Q: The target is the chromosome partitioning protein ParA, and the binder is a nanobody, each numbered sequentially along its chain.

Target: MAVISVCSTKGGVGKTTLVICLADAYARQGGSVAIIDADPNGHVVTWRERAGEGGQVDVIGGVTQANILDRISEAAARYSIVFVDLEGAASQAVTYAIAESDLVLIPSKVSGMDLQEVFRTYEVVQRAEKMLKRRIPARVVLTQMSPLQSRVAAHARAEIQTASIPVLQTEVIQRAAYQALHFTGLSPSAPDGDAKAAREVGATLEELLAVLAEQQQAA

Starting binder: QVQLVESGGGLVQAGGSLRLSCAASGFTSLLYITGWYRQAPGKQRELVAAIGSYGGTRYADFVEGRFTISRGNAKNTVYLQMNSLSVEDTAVYYCATRRLLGPTPSYDYWGQGTQVTVSS

Backbone model:
């Protein structure tokens, strides 16, 4: 059983979309998975409602700073993977979720301001590691990528790596399929979903789960 | 049941090449990592290279670009191309899979191994 917190301080990086896509891809492979929707705006809850009754991804709403630890503990006892979709990097709920996590995923675009938010989020993970005296693996995933901006992406990747922050090899390309998810409820991993987006999500999920498997072996 | 069968081992002179094959069957999902491991006499088993179903690869540091892991066209065979072999590469080489789905790390499947011997 593993808890994966997904943290971003900056809007528009595709955090919630990525969480939904990863969870749905896992469920469609037969995995037991839940999303804890810790964003006050409730975007994951809204997606669940639009996707209809047939989905295999359970969504846990009504999450607050006061109950988030209990919700994570309860979900971790029932599901193989629990994603925690978090608002911002500075809240007490974020700190609590990171402390309970087996892996922290940090979605980011490639601008200088986006990278500053990555560094701030990573510092929160480092503080949690010191307090708990345990490793909390963290990985950056570059999102909203354009095929035409490979030099900017390479520069951003180099800056993150110079700061000694691990970055996934897979990247999430800007695609209409991801944007449409919140209107249609259609995940790329669904049978009639976008095949290119589905492969991209599958590759990202595979890399993420491989990190978890390595951490469990090292322990 | 997942079954893994290795082939391609043998005796080779230093500086030579070998290609190992792992034929796999019995998979029920795409969430597996397939890897090559090796064990020299008196040493612990160690990762050599791994490949995921979506094509992501990983290599141990000691490979230093000499080996390449790949998947066959049918995706049920995994290859390890080993070039520039040295005596230190002498070991039994095992194909193994790790399930990424479900209660992890609940399942590892291993082949029986194939001997690689590098002579000077």

A: All structures and binding outcomes discussed here are computational predictions, and none comes from an experiment.

Q: What happens with Ser53Lys/Gly55His/Thr57His/Gly102Glu in the binder?

A: Binder Ser53 and Gly102 make backbone hydrogen bonds to target Glu206 and Tyr26, while Gly55 and Thr57 graze target Glu206 and Gln169. The variant is predicted to bind much more weakly than the start. No reliable pose emerges, so contacts cannot explain why, though larger side chains may not fit where the backbone approaches so closely.

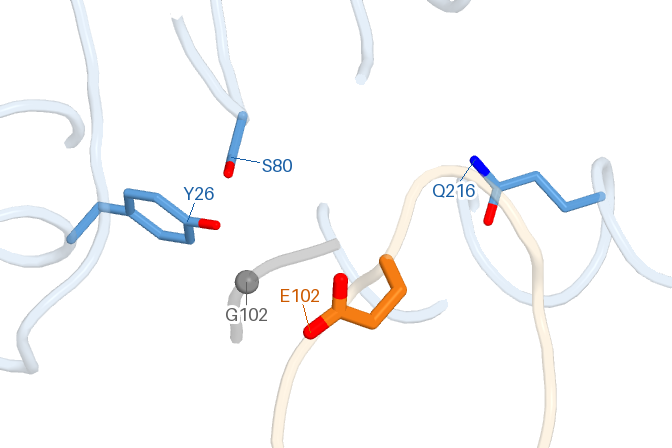
Gly102Glu is overlaid on the earlier pose near target Tyr26, Ser80 and Gln216, with the old residue gray, the new orange and the target blue. In every panel, a dashed line is a polar contact in that particular model; only those that persist from model to model count as bonds in the text.

Q: How about Leu30Asn/Gly56Ile/Arg58Lys/Pro103Leu, also from the start?

A: Binder Leu30 has a backbone hydrogen bond to target Gln29, and Arg58 a salt bridge to target Glu214. Gly56 and Pro103 only brush target Glu206 and Ser80. This set is predicted to boost binding and becomes the running best.

Asn30 and Lys58 preserve the old bonds. Ile56 now rests against target Gln169, Thr170 and Glu207, and Leu103 against target Ile81, Leu209 and Leu212. Burying more nonpolar surface probably helps, although no change is isolated.

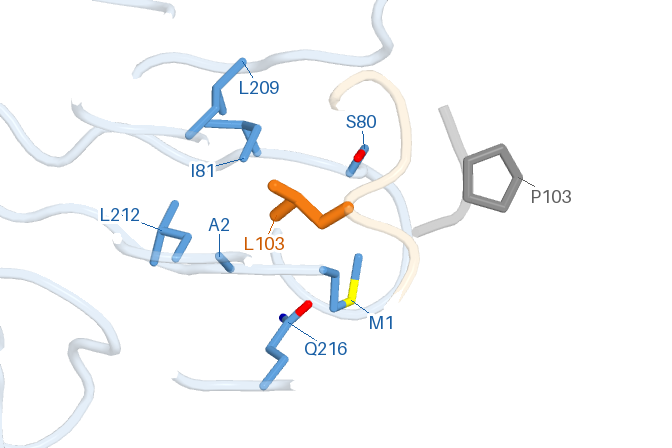
Pro103Leu appears near target Ile81, Leu209 and Leu212, with the old binder overlaid on the new pose.

Q: What does Leu31His/Gly55Tyr do to that design?

A: Binder Leu31 nestles among target Tyr26, Gln29, Leu205 and Leu209, and Gly55 skims target Glu206. The calculation strongly disfavors the pair and gives no dependable pose. Polar histidine may suit that largely hydrophobic patch poorly, but the tyrosine could also be responsible.

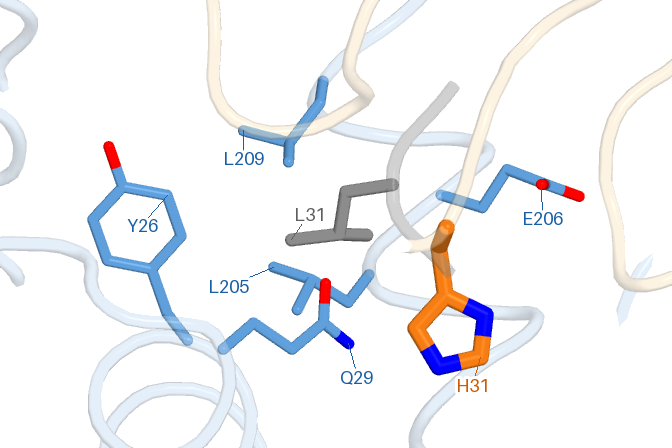
Leu31His is shown with target Tyr26, Gln29, Leu205 and Leu209.

Q: And Asn30Ile/Arg98Gly?

A: Binder Asn30 makes the backbone bond to target Gln29, and Arg98 hydrogen-bonds to target Gln217. Predicted binding is much weaker. Ile30 hardly reaches Gln29, Gly98 has no lasting contact, and binder Leu31 slips off target Tyr26 and Leu209. Losing both polar links plausibly loosens the packing between them.

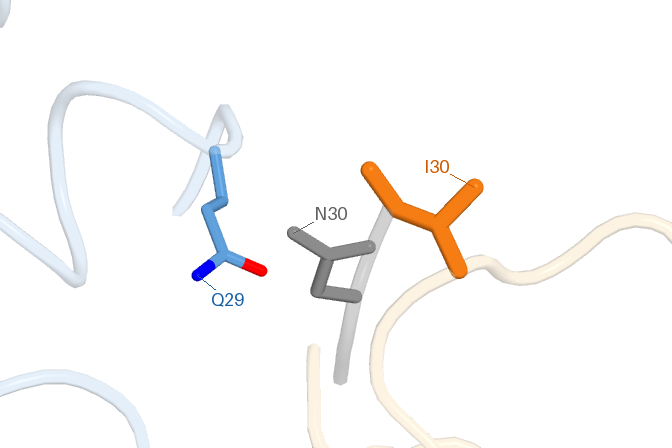
Asn30Ile is shown beside target Gln29.

Q: What comes of Asn30Val/Gly52Leu/Arg98Glu/Pro105Asn?

A: Binder Asn30 and Arg98 hold those same bonds, while Gly52 and Pro105 lightly touch target Glu206 and Gln217. The combination is computed to be very unfavorable. Leu52 gains packing against target Glu206 and Ala210, but both bonds vanish and binder Leu31 again loses contacts, which likely outweighs the gain.

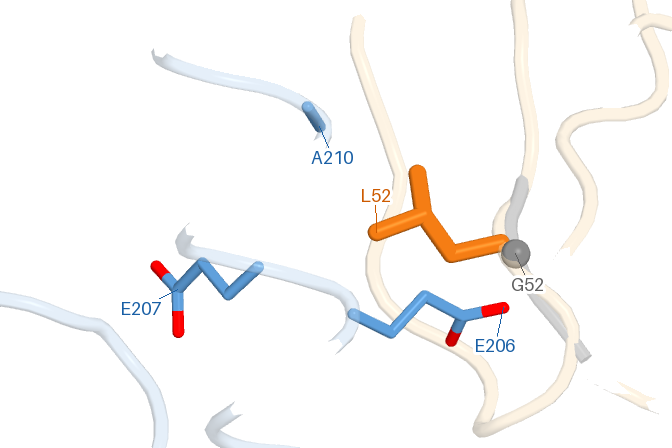
Gly52Leu is shown with target Glu206, Glu207 and Ala210.

Q: How does Thr34Ile/Gly102Pro fare?

A: Binder Thr34 has no persistent target contact, and Gly102 makes its backbone bond to target Tyr26. The variant is predicted to bind more tightly, so both changes carry forward.

Ile34 also stays off the target, and Pro102 gives up the bond. Binder Ser53 gains a hydrogen bond to target Glu206, while binder Leu103 leaves target Ile81. These contacts do not clearly explain the gain. Proline may stiffen its loop, or isoleucine may improve the nanobody's internal packing.

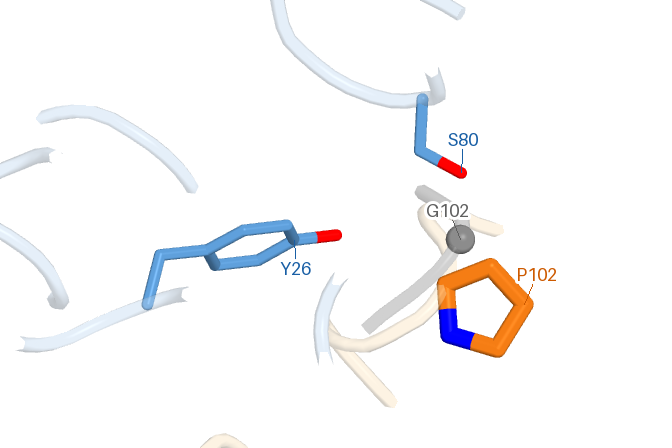
Gly102Pro is shown near target Tyr26 and Ser80.

Q: What about Gly52Glu/Ser53Lys/Ile56Thr/Leu101Ala?

A: Binder Gly52 grazes target Glu206, and Ser53 bonds to it. Ile56 lies against target Thr170 and Glu207, and Leu101 against target Tyr26, Gln29 and Gly30. The changes are predicted to diminish binding sharply, leaving no trustworthy pose. An acid beside Glu206 and the trimming of a well-packed leucine are both possible causes.

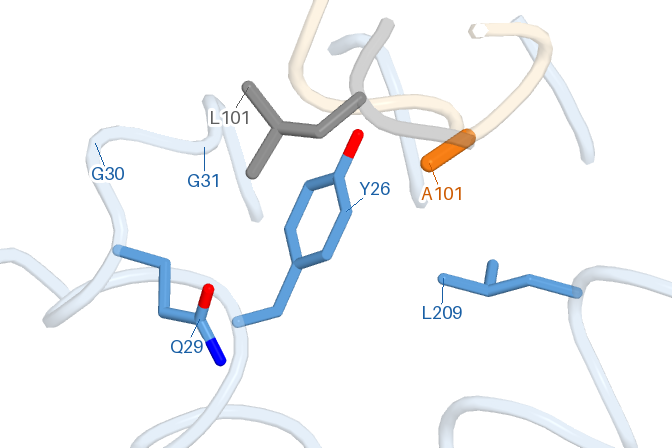
Leu101Ala is overlaid on the earlier pose near target Tyr26, Gln29 and Gly30.

Q: Where does Leu31Phe/Lys58Arg/Arg98Asp/Thr104Ser lead?

A: Binder Leu31 occupies the patch around target Leu205, and Lys58 pairs with target Glu214. Arg98 now packs against target Ala213 and hydrogen-bonds to its backbone and to Gln217. Thr104 skims target Ala213 and Gln216. This variant is strongly disfavored by the calculation.

Phe31 still fills the patch, Arg58 keeps the salt bridge and Ser104 remains peripheral. Asp98 loses both hydrogen bonds, making this short acid the likeliest cause.

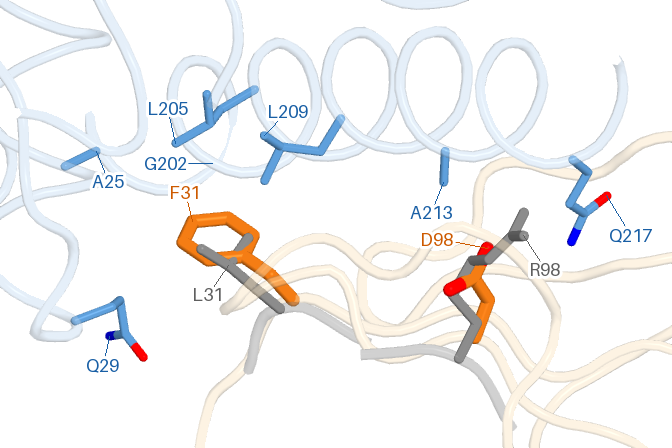
Leu31Phe and Arg98Asp are shown with target Gln29, Leu205, Leu209, Ala213 and Gln217.

Q: And Leu31Phe/Ile33Asp/Gly52Leu/Arg98Met?

A: Binder Ile33 leans on target Ala210, with Leu31, Gly52 and Arg98 placed as before. Binding is predicted to be far weaker. The nanobody adopts a different pose, with Asp33 bonding to target Tyr26 and Ser80, Leu52 against target Met1 and Ser80, and Phe31 and Met98 scarcely engaged. Putting a charge at a nonpolar contact while removing the arginine may destabilize the original arrangement.

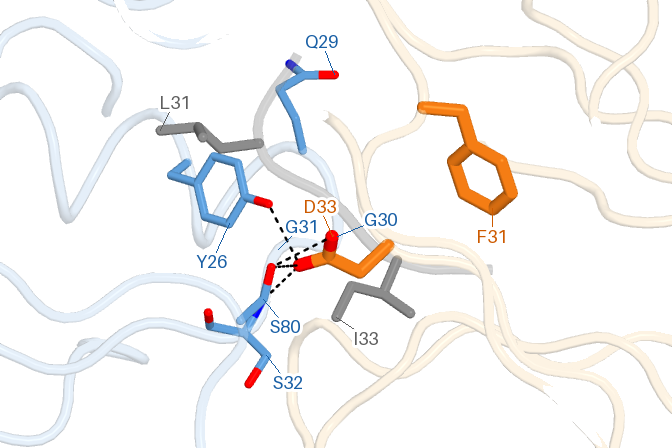
Ile33Asp and Leu31Phe appear near target Tyr26, Gln29 and Ser80, with the old binder overlaid on the new pose.

Q: What is the effect of Gly55Tyr/Arg98Lys/Leu100Phe/Pro105Thr?

A: Binder Arg98 holds target Ala213 and Gln217, and Leu100 covers target Glu206 and Leu209. Gly55 and Pro105 make only glancing contacts. The set is computed to be unfavorable.

Lys98 still meets Ala213 but forms neither hydrogen bond, suggesting that positive charge alone cannot replace arginine. Phe100 and Thr105 find new contacts, yet binder Ile33 and Leu103 lose their packing, perhaps displaced by the added bulk.

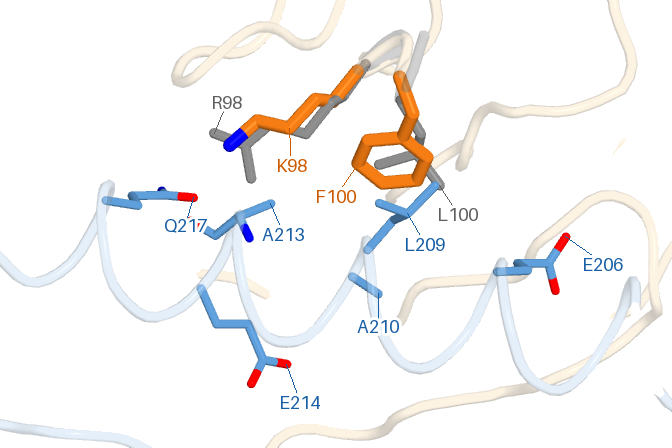
Leu100Phe and Arg98Lys are shown with target Leu209, Ala210, Ala213 and Gln217.

Q: What does Gly52Leu/Arg98Ile give?

A: Binder Gly52 sits at the edge of target Glu206, and Arg98 bonds to target Ala213 and Gln217. The pair is predicted to bind much more weakly. Leu52 meets target Glu206 and Ala210, but Ile98 only brushes the arginine's partners, and binder Leu100 leaves Glu206. Extra nonpolar contact apparently cannot make up for the lost bonds.

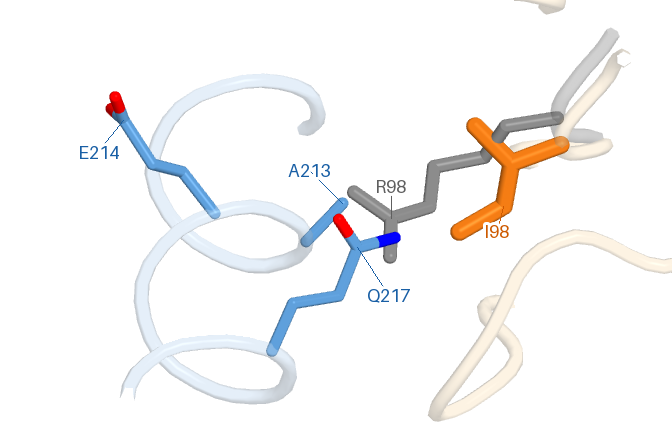
Arg98Ile is shown beside target Ala213, Glu214 and Gln217.

Q: How about Tyr54Arg/Leu100Tyr?

A: Binder Tyr54 lies along target Arg199, Gly202, Ala203 and Glu206 and hydrogen-bonds to target Gln29. Leu100 contacts target Glu206 and Leu209. The calculation heavily disfavors this variant, and its placement is uncertain. A flat ring probably suits the helix surface at Gly202 and Ala203 better than an arginine that Arg199 could repel, and Tyr100 may add crowding.

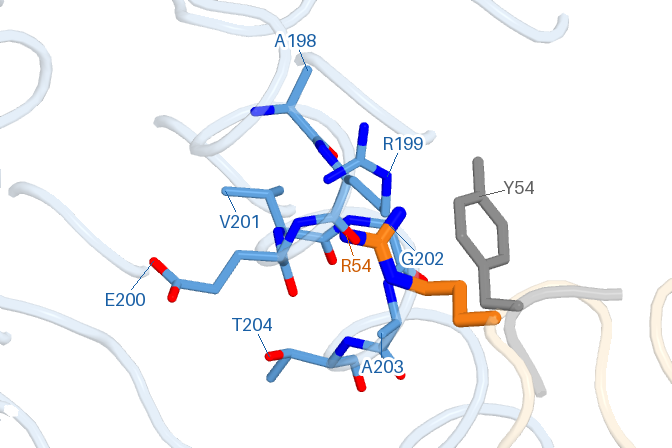
Tyr54Arg is overlaid on the earlier pose near target Arg199, Gly202 and Ala203.

Q: And Asn30Asp/Ser53Arg/Tyr54Phe/Arg98Val?

A: Binder Asn30 bonds to target Gln29, Ser53 to target Glu206, Tyr54 to both, and Arg98 to target Ala213 and Gln217. Together the changes are predicted to diminish binding greatly.

Asp30, Arg53 and Phe54 retain their backbone bonds, and Phe54 keeps most of the ring's packing. However, the side-chain bonds at 53 and 54 disappear and Val98 falls out of contact, losses that plausibly account for the result.

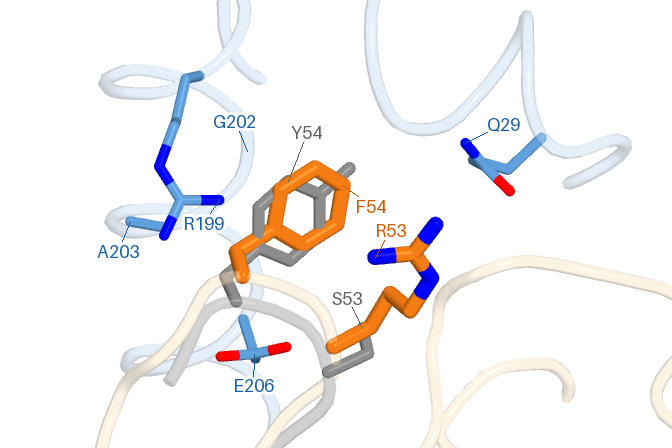
Tyr54Phe and Ser53Arg are shown with target Gln29, Arg199, Gly202, Ala203 and Glu206.

Q: What happens with Tyr32Val/Arg98Gly/Leu103Phe/Tyr107Pro?

A: Binder Tyr32 and Tyr107 graze target Glu206 and Gln217, Leu103 rests on target Leu209 and Leu212, and Arg98 has its usual bonds. The variant is predicted to bind more weakly.

Gly98 disengages, and binder Asn30 and Ser53 each lose a hydrogen bond. Phe103 spreads over target Ile81, Leu209, Leu212 and Ala213, and Pro107 meets Gln217, which may partly cushion the loss.

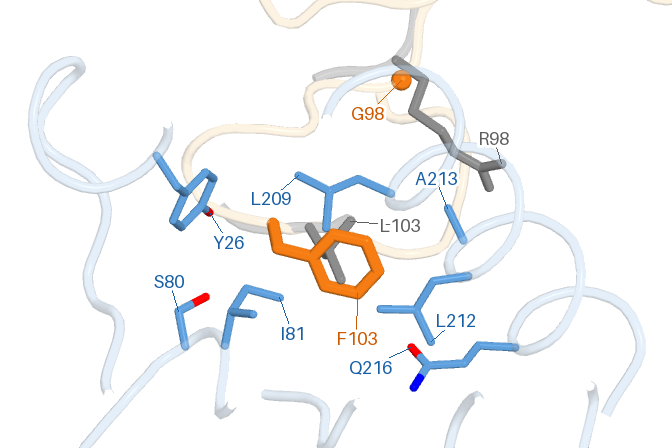
Leu103Phe and Arg98Gly are shown with target Ile81, Leu209, Leu212 and Ala213.

Q: How does Ser29Gly/Gly52Asp/Ser53Leu/Tyr54Asp compare?

A: Binder Ser29 skims target Gln29, while Gly52, Ser53 and Tyr54 gather around target Glu206, the latter two bonding to it. This set is computed to be highly unfavorable. There is no settled pose to inspect, but removing the ring and placing two acids near target Glu206 and Glu207 could cost packing and add repulsion.

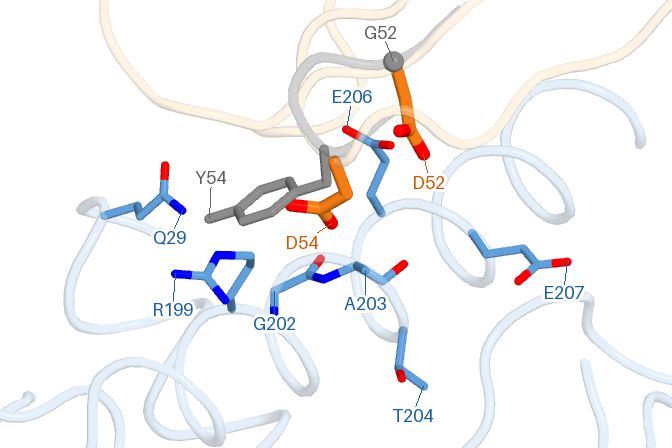
Tyr54Asp and Gly52Asp are overlaid on the earlier pose near target Arg199, Glu206 and Glu207.

Q: What about Leu31Phe/Ile56Thr/Thr104Ser/Asp108Arg?

A: Binder Leu31 contacts target Tyr26, Gln29, Leu205, Glu206 and Leu209, and Ile56 contacts target Thr170 and Glu207. Thr104 is peripheral, and Asp108 has no stable target partner. The calculation favors this variant, which becomes the running best.

Phe31 trades target Tyr26 for Gly202, and Thr56 hydrogen-bonds to Glu206 through both backbone and side chain. Ser104 remains marginal. Arg108 stays out of contact, though its charge may complement the acidic target helix. The larger ring and new hydroxyl are plausible contributors. Both appear in earlier disfavored variants, where accompanying changes may have masked a benefit.

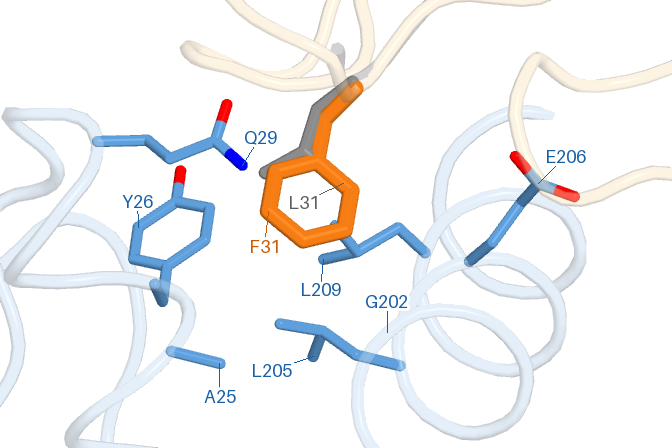
Leu31Phe is shown among target Tyr26, Gln29, Gly202, Leu205 and Leu209.

Q: And Gly52Leu/Thr56Ile on that design?

A: Binder Gly52 lightly touches target Glu206, where Thr56 makes its hydrogen bonds. The pair is predicted to diminish binding. Leu52 lies against target Glu206 and Ala210, and Ile56 against target Gln169, Thr170 and Glu207. Other binder residues gain bonds to Glu206, but the threonine's are gone and binder Asn30 releases target Gln29. The exchange seems a poor one, though either change could be the cause.

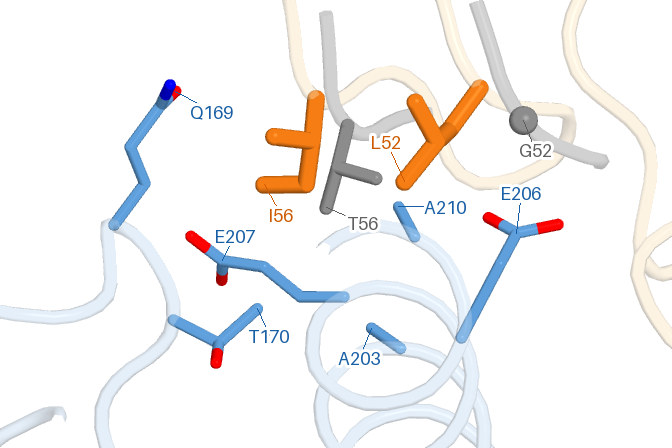
Thr56Ile and Gly52Leu are shown with target Gln169, Thr170, Glu206, Glu207 and Ala210.

Q: Which design is best overall?

A: It carries Leu30Asn/Leu31Phe/Thr34Ile/Gly56Thr/Arg58Lys/Gly102Pro/Pro103Leu/Thr104Ser/Asp108Arg. It is predicted to bind much more tightly than the start, with a confidently modelled interface.

Its sequence is: QVQLVESGGGLVQAGGSLRLSCAASGFTSNFYIIGWYRQAPGKQRELVAAIGSYGTTKYADFVEGRFTISRGNAKNTVYLQMNSLSVEDTAVYYCATRRLLPLSPSYRYWGQGTQVTVSS

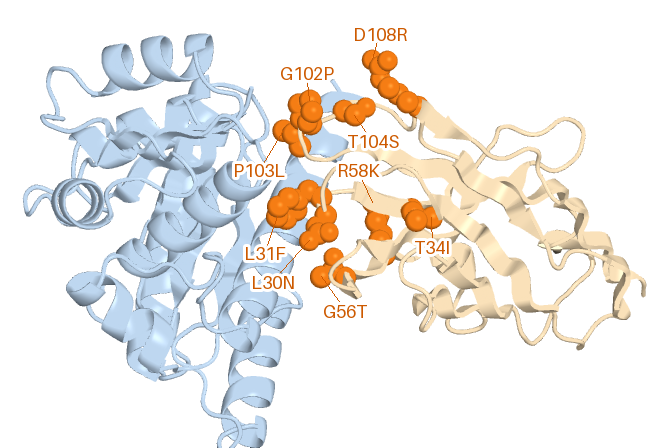
The final complex shows the target in pale blue and the binder in pale orange, with side chains that differ from the start as orange spheres.

Q: What does this target want from a binder?

A: The predictions favor nonpolar cover along the target helix from Gly202 to Leu212 and around nearby Tyr26. On the binder, that means phenylalanine or leucine at 31, an aromatic ring at 54, and leucines at 100, 101 and 103.

They also favor polar links around that patch. Small hydroxyl-bearing residues at binder 53 and 56 engage target Glu206, binder 30 makes a backbone bond to target Gln29, and a positive side chain at binder 58 pairs with target Glu214. Arginine at binder 98 reaches target Ala213 and Gln217, and every variant replacing it is disfavored, even with lysine.

The calculations argue against enlarging binder Gly52, Ser53 or Gly55, putting acids near target Glu206, placing charges at binder 33 or 54, and using aromatic rings at 100. Because every variant combines changes, each of these preferences remains an inference.